The target was a lipocalin-like domain-containing protein from Cytophagales.

Target sequence: MRLFTHCLLLFLLIGLFTQCKRETDPAPVTATTQTELLTTNPWRVERVTETGGKEINKSALGLETAVLFELLFQFNTNKVVRAINLTTRQIINAGDWSLVDNNTALDIQVTGFKGKFKIIQLTRQTLILQQDQVQVNGTKQVANLVFVPNI

Starting sequence of the 90-residue minibinder: MDYERYKRELYEAYRRFVREAGGDRRLRRRLRRAYEEALELLREYHRQGEENPERREELDVAARFILYAFEVRAGRPSELARILRELRRR

The two are predicted to dock like this:
Amino acid sequence: MRLFTHCLLLFLLIGLFTQCKRETDPAPVTATTQTELLTTNPWRVERVTETGGKEINKSALGLETAVLFELLFQFNTNKVVRAINLTTRQIINAGDWSLVDNNTALDIQVTGFKGKFKIIQLTRQTLILQQDQVQVNGTKQVANLVFVPNI
Amino acid sequence: MDYERYKRELYEAYRRFVREAGGDRRLRRRLRRAYEEALELLREYHRQGEENPERREELDVAARFILYAFEVRAGRPSELARILRELRRR
Repeated sequence: MRLFTHCLLLFLLIGLFTQCKRETDPAPVTATTQTELLTTNPWRVERVTETGGKEINKSALGLETAVLFELLFQFNTNKVVRAINLTTRQIINAGDWSLVDNNTALDIQVTGFKGKFKIIQLTRQTLILQQDQVQVNGTKQVANLVFVPNI
Repeated sequence: MDYERYKRELYEAYRRFVREAGGDRRLRRRLRRAYEEALELLREYHRQGEENPERREELDVAARFILYAFEVRAGRPSELARILRELRRR
């Protein structure tokens, strides 16, 4: 009786232990998913917001930020990003990109759009990059660049 | 980067847009602010091109887009004016 009871408890303990263990996905799997999302389509700026989500009026944005509304950004798997004129579809600039800081930021090396940008959101439908030095009404502040896919 | 040419083109565009604005003081203020901002960016890109000659072509492209952004800011109709034009279309 006592030996049977110990065997039953041991089986329950083993079963709970194996059921409760779940391996979480490591950063490499996350990087592959983000690379796939970034490179699937060109991105265009839909809006610029404060960090709390409030939209910044386009007329308040500095010209360097305002010019981004005229561009597509195409990320390629060979680590090149291209800035493309929305209207003419000419490639106007290019540079390198990489995922950095354990895949939490994009390092972008395109003139006029250089720096390390925190990835606030990246889905099939939305890319949100945080920029620390956006000119708004003549002063620099932190802002979110909200991109959407360009079909 | 062809800074002296772009500075001249920016100024000529600015003068034309101010003249076209006439007595619209809000528009003229917006134009002056955009002109001053564009000029500052051209100056900064020129400085970067002097410091980094290998980037001069890339900076020239960026400067041309600042000129374009200035023209859009200056000449783009307000949302209300766009709506009014659409309502007048037959």

All structures and binding outcomes here were computed, and none was tested by experiment.

The first candidate was Y45N+E58R+V61I. In the starting binder, Y45 on helix 2 hydrogen-bonded to target E64, while on helix 3, E58 hydrogen-bonded to and rested against target T111, and V61 met target I92. With these substitutions, binding was expected to fall sharply relative to the parent sequence. No reliable complex emerged. Asparagine may have been too short to reach target E64, and arginine may have been repelled by target K114, but their effects could not be separated.

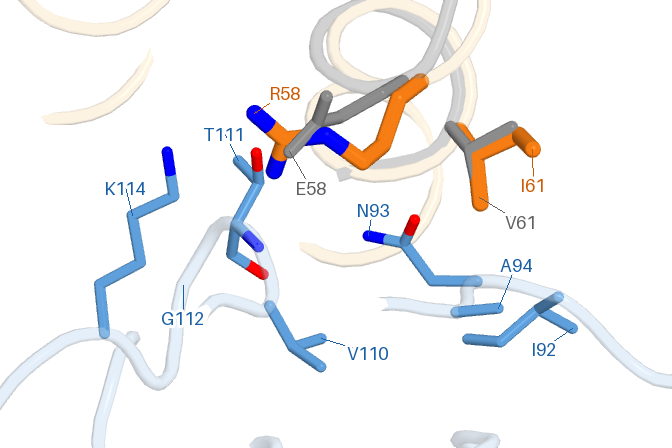
E58R and V61I overlaid on the parent pose near target I92, T111 and K114, with old side chains gray, new ones orange and target residues blue. The close-ups each come from a single predicted structure, whose polar contacts are dashed; some don't hold up in repeat predictions, and the text doesn't count them.

A38P replaced a helix 2 alanine that grazed target L63. Due to this substitution, the predicted interaction was severely undermined, and the binder had no dependable placement. Proline lacks the backbone NH that a helix needs, so it probably distorted helix 2 beside the interface.

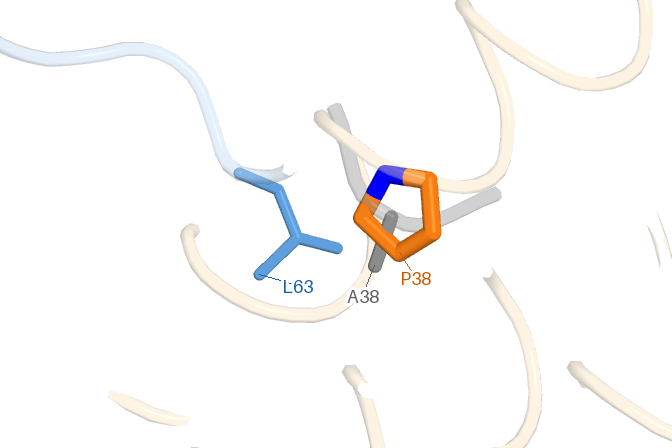
A38P beside target L63.

E37Y changed a helix 2 glutamate that lay against target G62 and L63 and hydrogen-bonded to the L63 backbone. The variant behaved in prediction as a badly compromised binder, with no clear docking position. A rigid aromatic ring probably could not reproduce the carboxylate's fit against that stretch of backbone.

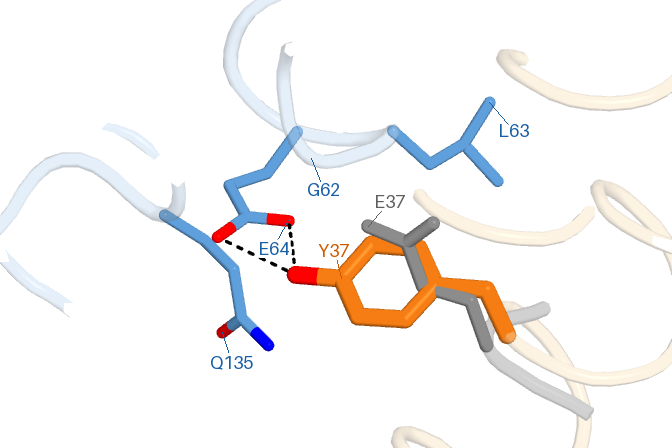
E37Y near target G62, L63 and E64.

E37R+L41E+E71F altered the same glutamate, along with binder L41, which leaned on target E64, and binder E71, which had no lasting target contact. For the complex, this was predicted to be a strongly affinity-reducing change, and its geometry was left uncertain. Arginine could not accept a backbone hydrogen bond as E37 presumably had, and E41 would have faced the like charge of target E64. Either could have contributed.

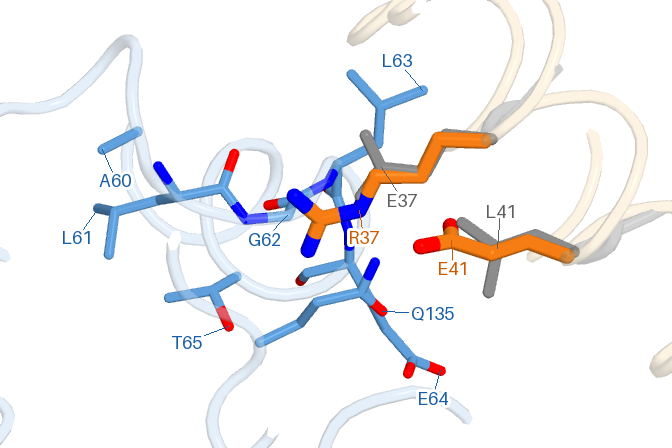
E37R and L41E overlaid on the parent pose, near target G62, L63 and E64.

A34K+E37Q+E58D involved binder A34, at the edge of target L63, as well as E37 and E58, the hydrogen-bond partners of target L63 and T111. The substitutions greatly reduced predicted affinity for the target, and no trustworthy arrangement was found. Glutamine removed a charge, aspartate shortened a side chain and lysine added bulk and charge near a leucine, so even the conservative changes remained possible causes.

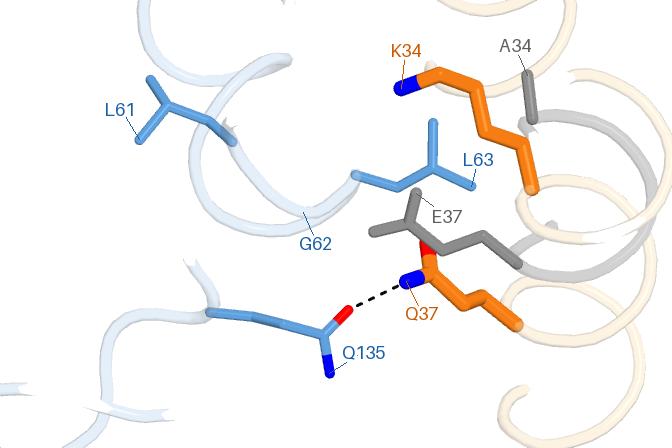
E37Q and A34K near target L61, G62 and L63.

E37G removed the side chain that held target G62 and L63. Under this substitution, the modelled interface became much weaker, and the binder did not settle on the target. Glycine also destabilizes helices, but with both a larger and a smaller residue faring poorly, the glutamate's backbone hydrogen bond looked important.

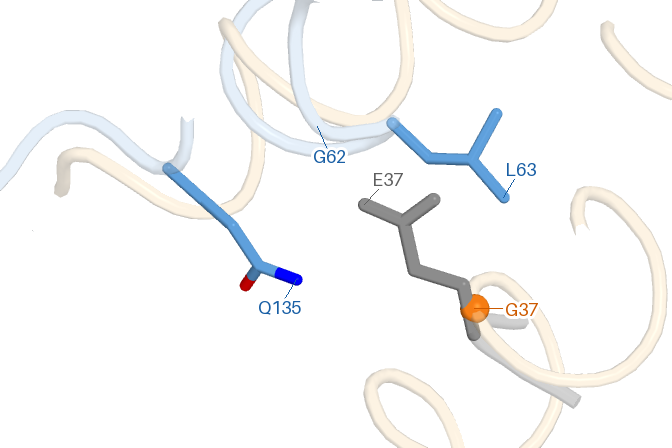
E37G overlaid on the parent pose, beside target G62 and L63.

Y45M exchanged the tyrosine that hydrogen-bonded to target E64. Binding was expected to decrease relative to the parent sequence, though less steeply than in the preceding candidates. The placement was again unreliable. Methionine has no side-chain donor, which suggested that this position needed a polar group with enough reach. The parent sequence was still the starting design.

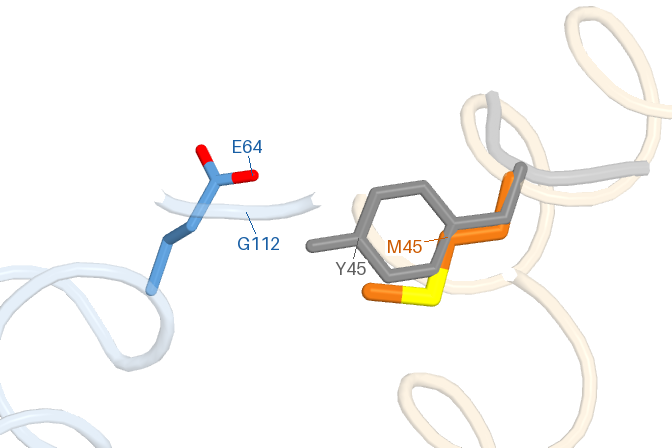
Y45M overlaid on the parent pose, near target E64 and G112.

L41R+V61L changed the binder leucine next to target E64 and the valine against target I92. Due to the pair, the predicted interaction was reinforced, and this candidate became the parent sequence. R41 formed a salt bridge with target E64, while binder L61 only brushed target N93 and T111. The binder shifted: its F65 reached target G112, and its Y68 left target E70 to lie on V67 and hydrogen-bond to N85. Pairing opposite charges was a plausible source of the gain, although neither substitution was tried alone.

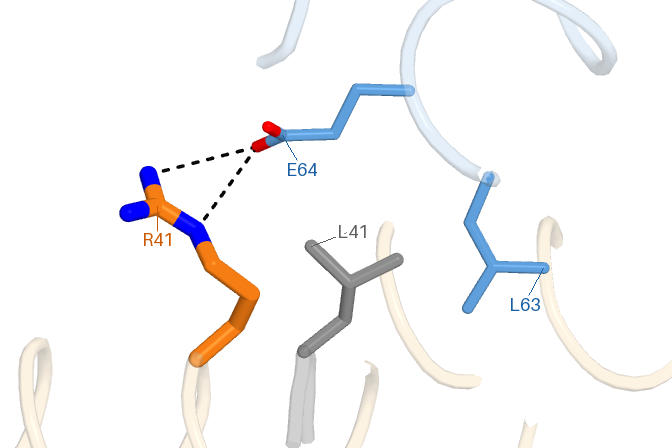
L41R near target L63 and E64.

V18L+R76K+R82E affected helix 1, a loop and helix 4 of the binder, at positions with no persistent target contact. The variant behaved as an improved binder in prediction and was carried forward. The new residues did not engage the target either, but binder R55 no longer sat close to the like charge of target K114. The contacts offered little explanation beyond that indirect relief.

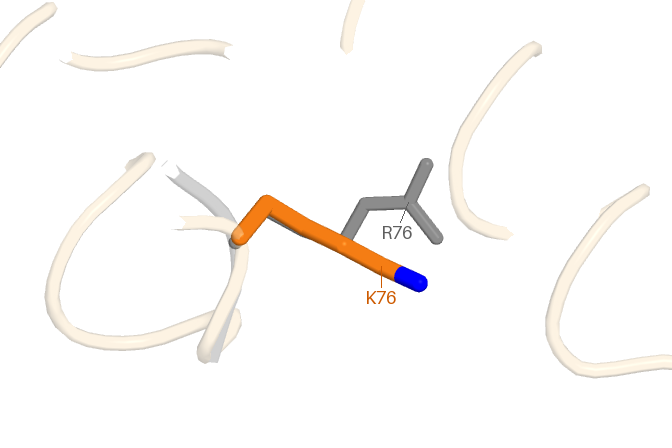
R76K, with no target residue close enough to be drawn.

L18V+R41L+L61V restored three starting residues. In the parent sequence, L18 was away from the target, R41 paired with target E64 while also lying near target K140, and L61 rested on target T111. This was predicted to be a strongly affinity-reducing change. Binder L41 touched target E64 without a salt bridge, V61 returned to target I92, and the binder moved. Binder F65, I66 and Y68 lost their contacts with target G112, E64 and L71, respectively. The result supported the value of the restored positions' previous residues as a group, probably through the charge pair and the pose that accompanied it.

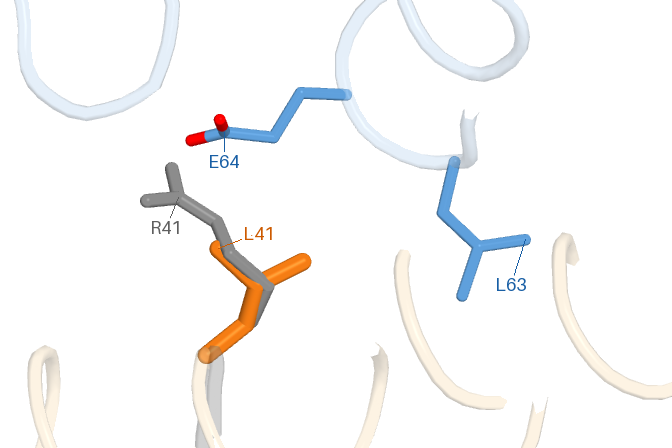
R41L near target L63 and E64, with the previous binder overlaid on the new pose.

R41Q+L61M+Y68F changed binder R41 at target E64, L61 at target T111, and Y68, which covered target V67 and L71 and hydrogen-bonded to N85. The substitutions were predicted to reduce affinity drastically, and gave no credible complex. Glutamine lacked the charge for the salt bridge and phenylalanine the hydroxyl for the hydrogen bond. Losing both was a likely cause, though methionine could also have played a part.

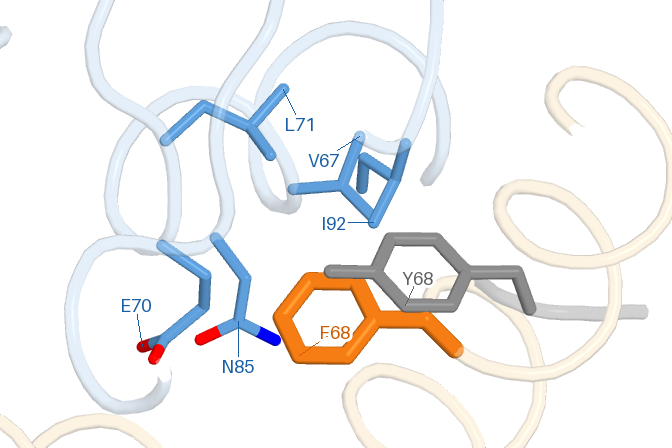
Y68F among target V67, L71, N85 and I92.

E37D+A38V+L84F altered binder E37 and A38, both at target L63, and L84 on helix 4, which contacted target I92. Under these substitutions, the computed interface became far weaker, with no well-defined binding mode. Aspartate kept the charge but may have fallen short of the target backbone, and the two larger hydrophobic residues may have crowded their sites.

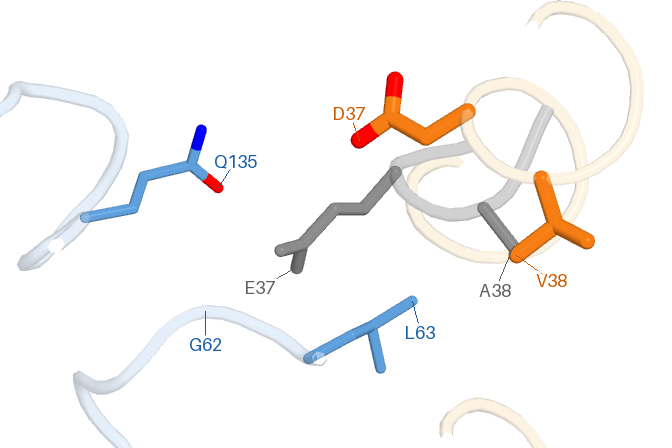
E37D and A38V near target G62 and L63.

R30A+L61N+I66L changed binder R30, which made no regular target contact, L61 against target T111, and I66 against target E64. Binding was expected to increase greatly, and the candidate replaced the parent sequence. N61 and L66 kept the same partners. The new contacts lay elsewhere: binder K76 formed a salt bridge with target E70, despite nearing the positive target K58, and binder E79 settled against that lysine. Asparagine may have suited the polar threonine, and leucine favors helices more than isoleucine does, but no single substitution could be credited.

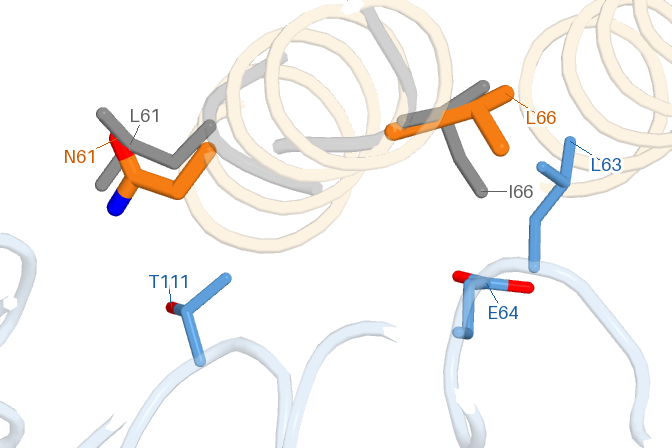
I66L and L61N near target L63, E64 and T111.

A38Y+A69Y+V72M enlarged three binder residues. A38 skimmed target L63, A69 sat against target L63 and V67, and V72 touched target V67 and E70. The variant behaved as a severely compromised binder in prediction and could not be placed with confidence. The alanines probably let the helices approach the target closely, leaving too little room for tyrosine rings.

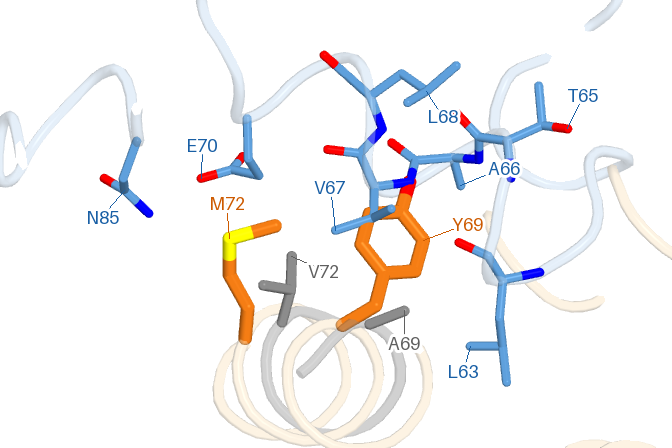
A69Y and V72M overlaid on the parent pose, near target L63, V67 and E70.

A21L replaced a helix 1 alanine that had no sustained contact with the target. It was predicted to be an essentially affinity-neutral change and was not kept. The leucine also stayed clear of the target, which probably explained the lack of effect.

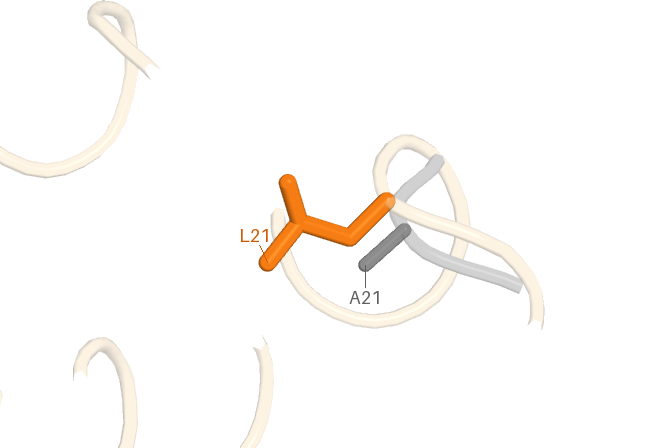
A21L, with no target residue near enough to be shown.

A34I changed the helix 2 alanine at the margin of target L63. The substitution enhanced predicted affinity and entered the parent sequence. I34 itself still made only glancing contact, but binder R73 gained a hydrogen bond to the backbone of target K58, and binder E86 came against target S59. The hydrophobic side chain may have adjusted how the helices sat, so the benefit appeared to be indirect.

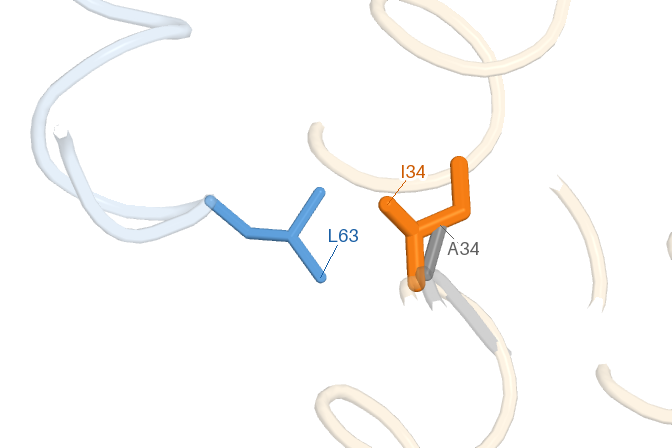
A34I beside target L63.

V72T altered the helix 3 valine lying on target V67 and E70. Under this substitution, the modelled interface was neither clearly stronger nor weaker, and the parent sequence kept valine. Threonine retained both contacts. Its similar size and branched shape probably sufficed at a site bordered by one nonpolar and one charged residue.

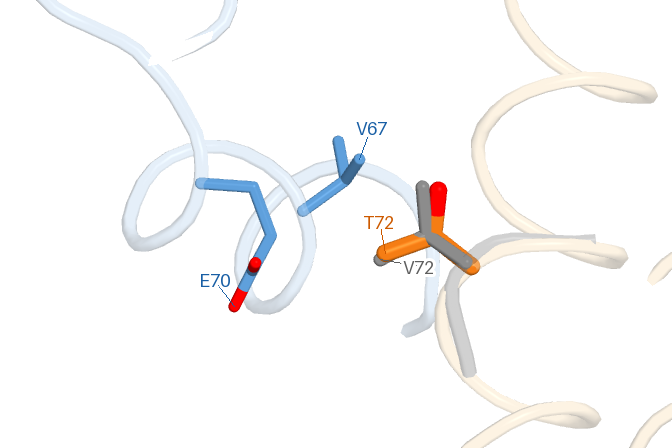
V72T against target V67 and E70.

V72E+E79D changed that valine again, together with binder E79 on helix 4, which lay against target K58 and formed a salt bridge with it. Binding was expected to decrease relative to the parent sequence. E72 still touched target V67 and D79 kept the salt bridge, but both placed negative charge near target E70. Binder E86 also lost its contacts with target S59 and A60 and its hydrogen bond to N137. Repulsion from target E70 may have displaced helix 4, with either substitution contributing.

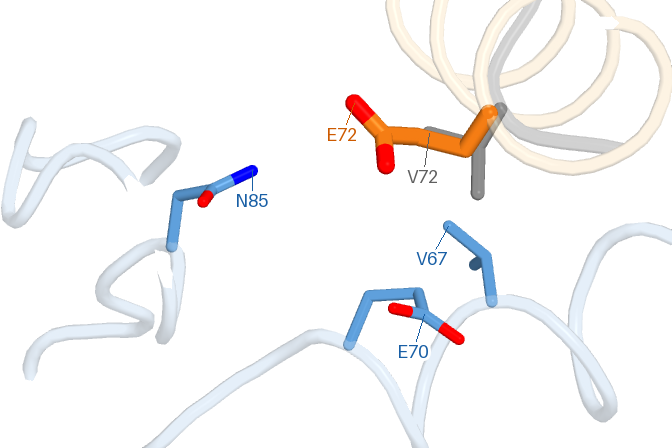
V72E near target V67, E70 and N85.

The best design overall was the A34I candidate, which carried V18L+R30A+A34I+L41R+V61N+I66L+R76K+R82E relative to the start. It was predicted to bind far better than the starting design, with a confidently modelled interface.

Final sequence: MDYERYKRELYEAYRRFLREAGGDRRLRRALRRIYEEALERLREYHRQGEENPERREELDNAARFLLYAFEVRAGKPSELAEILRELRRR

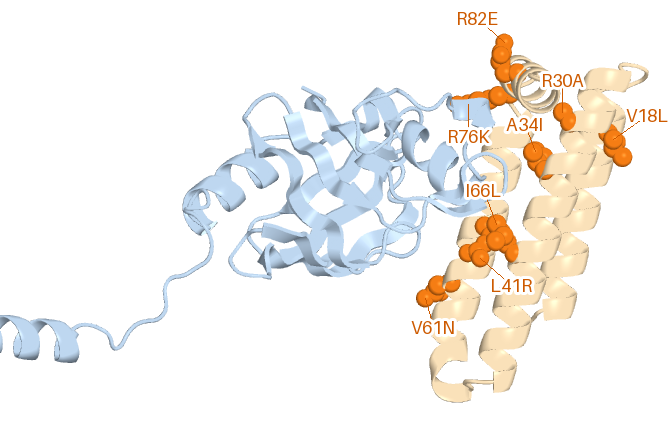
The whole final complex, with the target pale blue, the binder pale orange and side chains that differ from the start as orange spheres.

The predictions favored a binder that covered the target's hydrophobic L63, V67, L71 and I92 with a mix of large and small side chains. Aromatic F65 and Y68 on binder helix 3 covered most of this patch, with Y68 also hydrogen-bonding to target N85. Alanine suited binder positions 38 and 69, a hydrophobic isoleucine suited 34, and either valine or threonine fitted at 72.

Around this patch, the favored designs matched the target's polar groups. Binder E37 hydrogen-bonded to the backbone of target L63, and every candidate that replaced it fared much worse. Binder R73 engaged the backbone of target K58 and L61. Target E64 was best met by a positive R41 and the hydroxyl of Y45, with binder L66 alongside, while binder N61 rested on target T111. Further salt bridges joined binder E58 to target K114, binder K76 to target E70 and binder E79 to target K58, and binder I83 and E86 extended the interface to target S59, with E86 also reaching N137.

The predictions disfavored proline within helix 2 and the loss of the hydrogen bonds at binder positions 37 and 45. Less certainly, because the evidence came from combined substitutions, they also argued against bulky residues at 38 and 69 and against added negative charge facing target E64 or E70.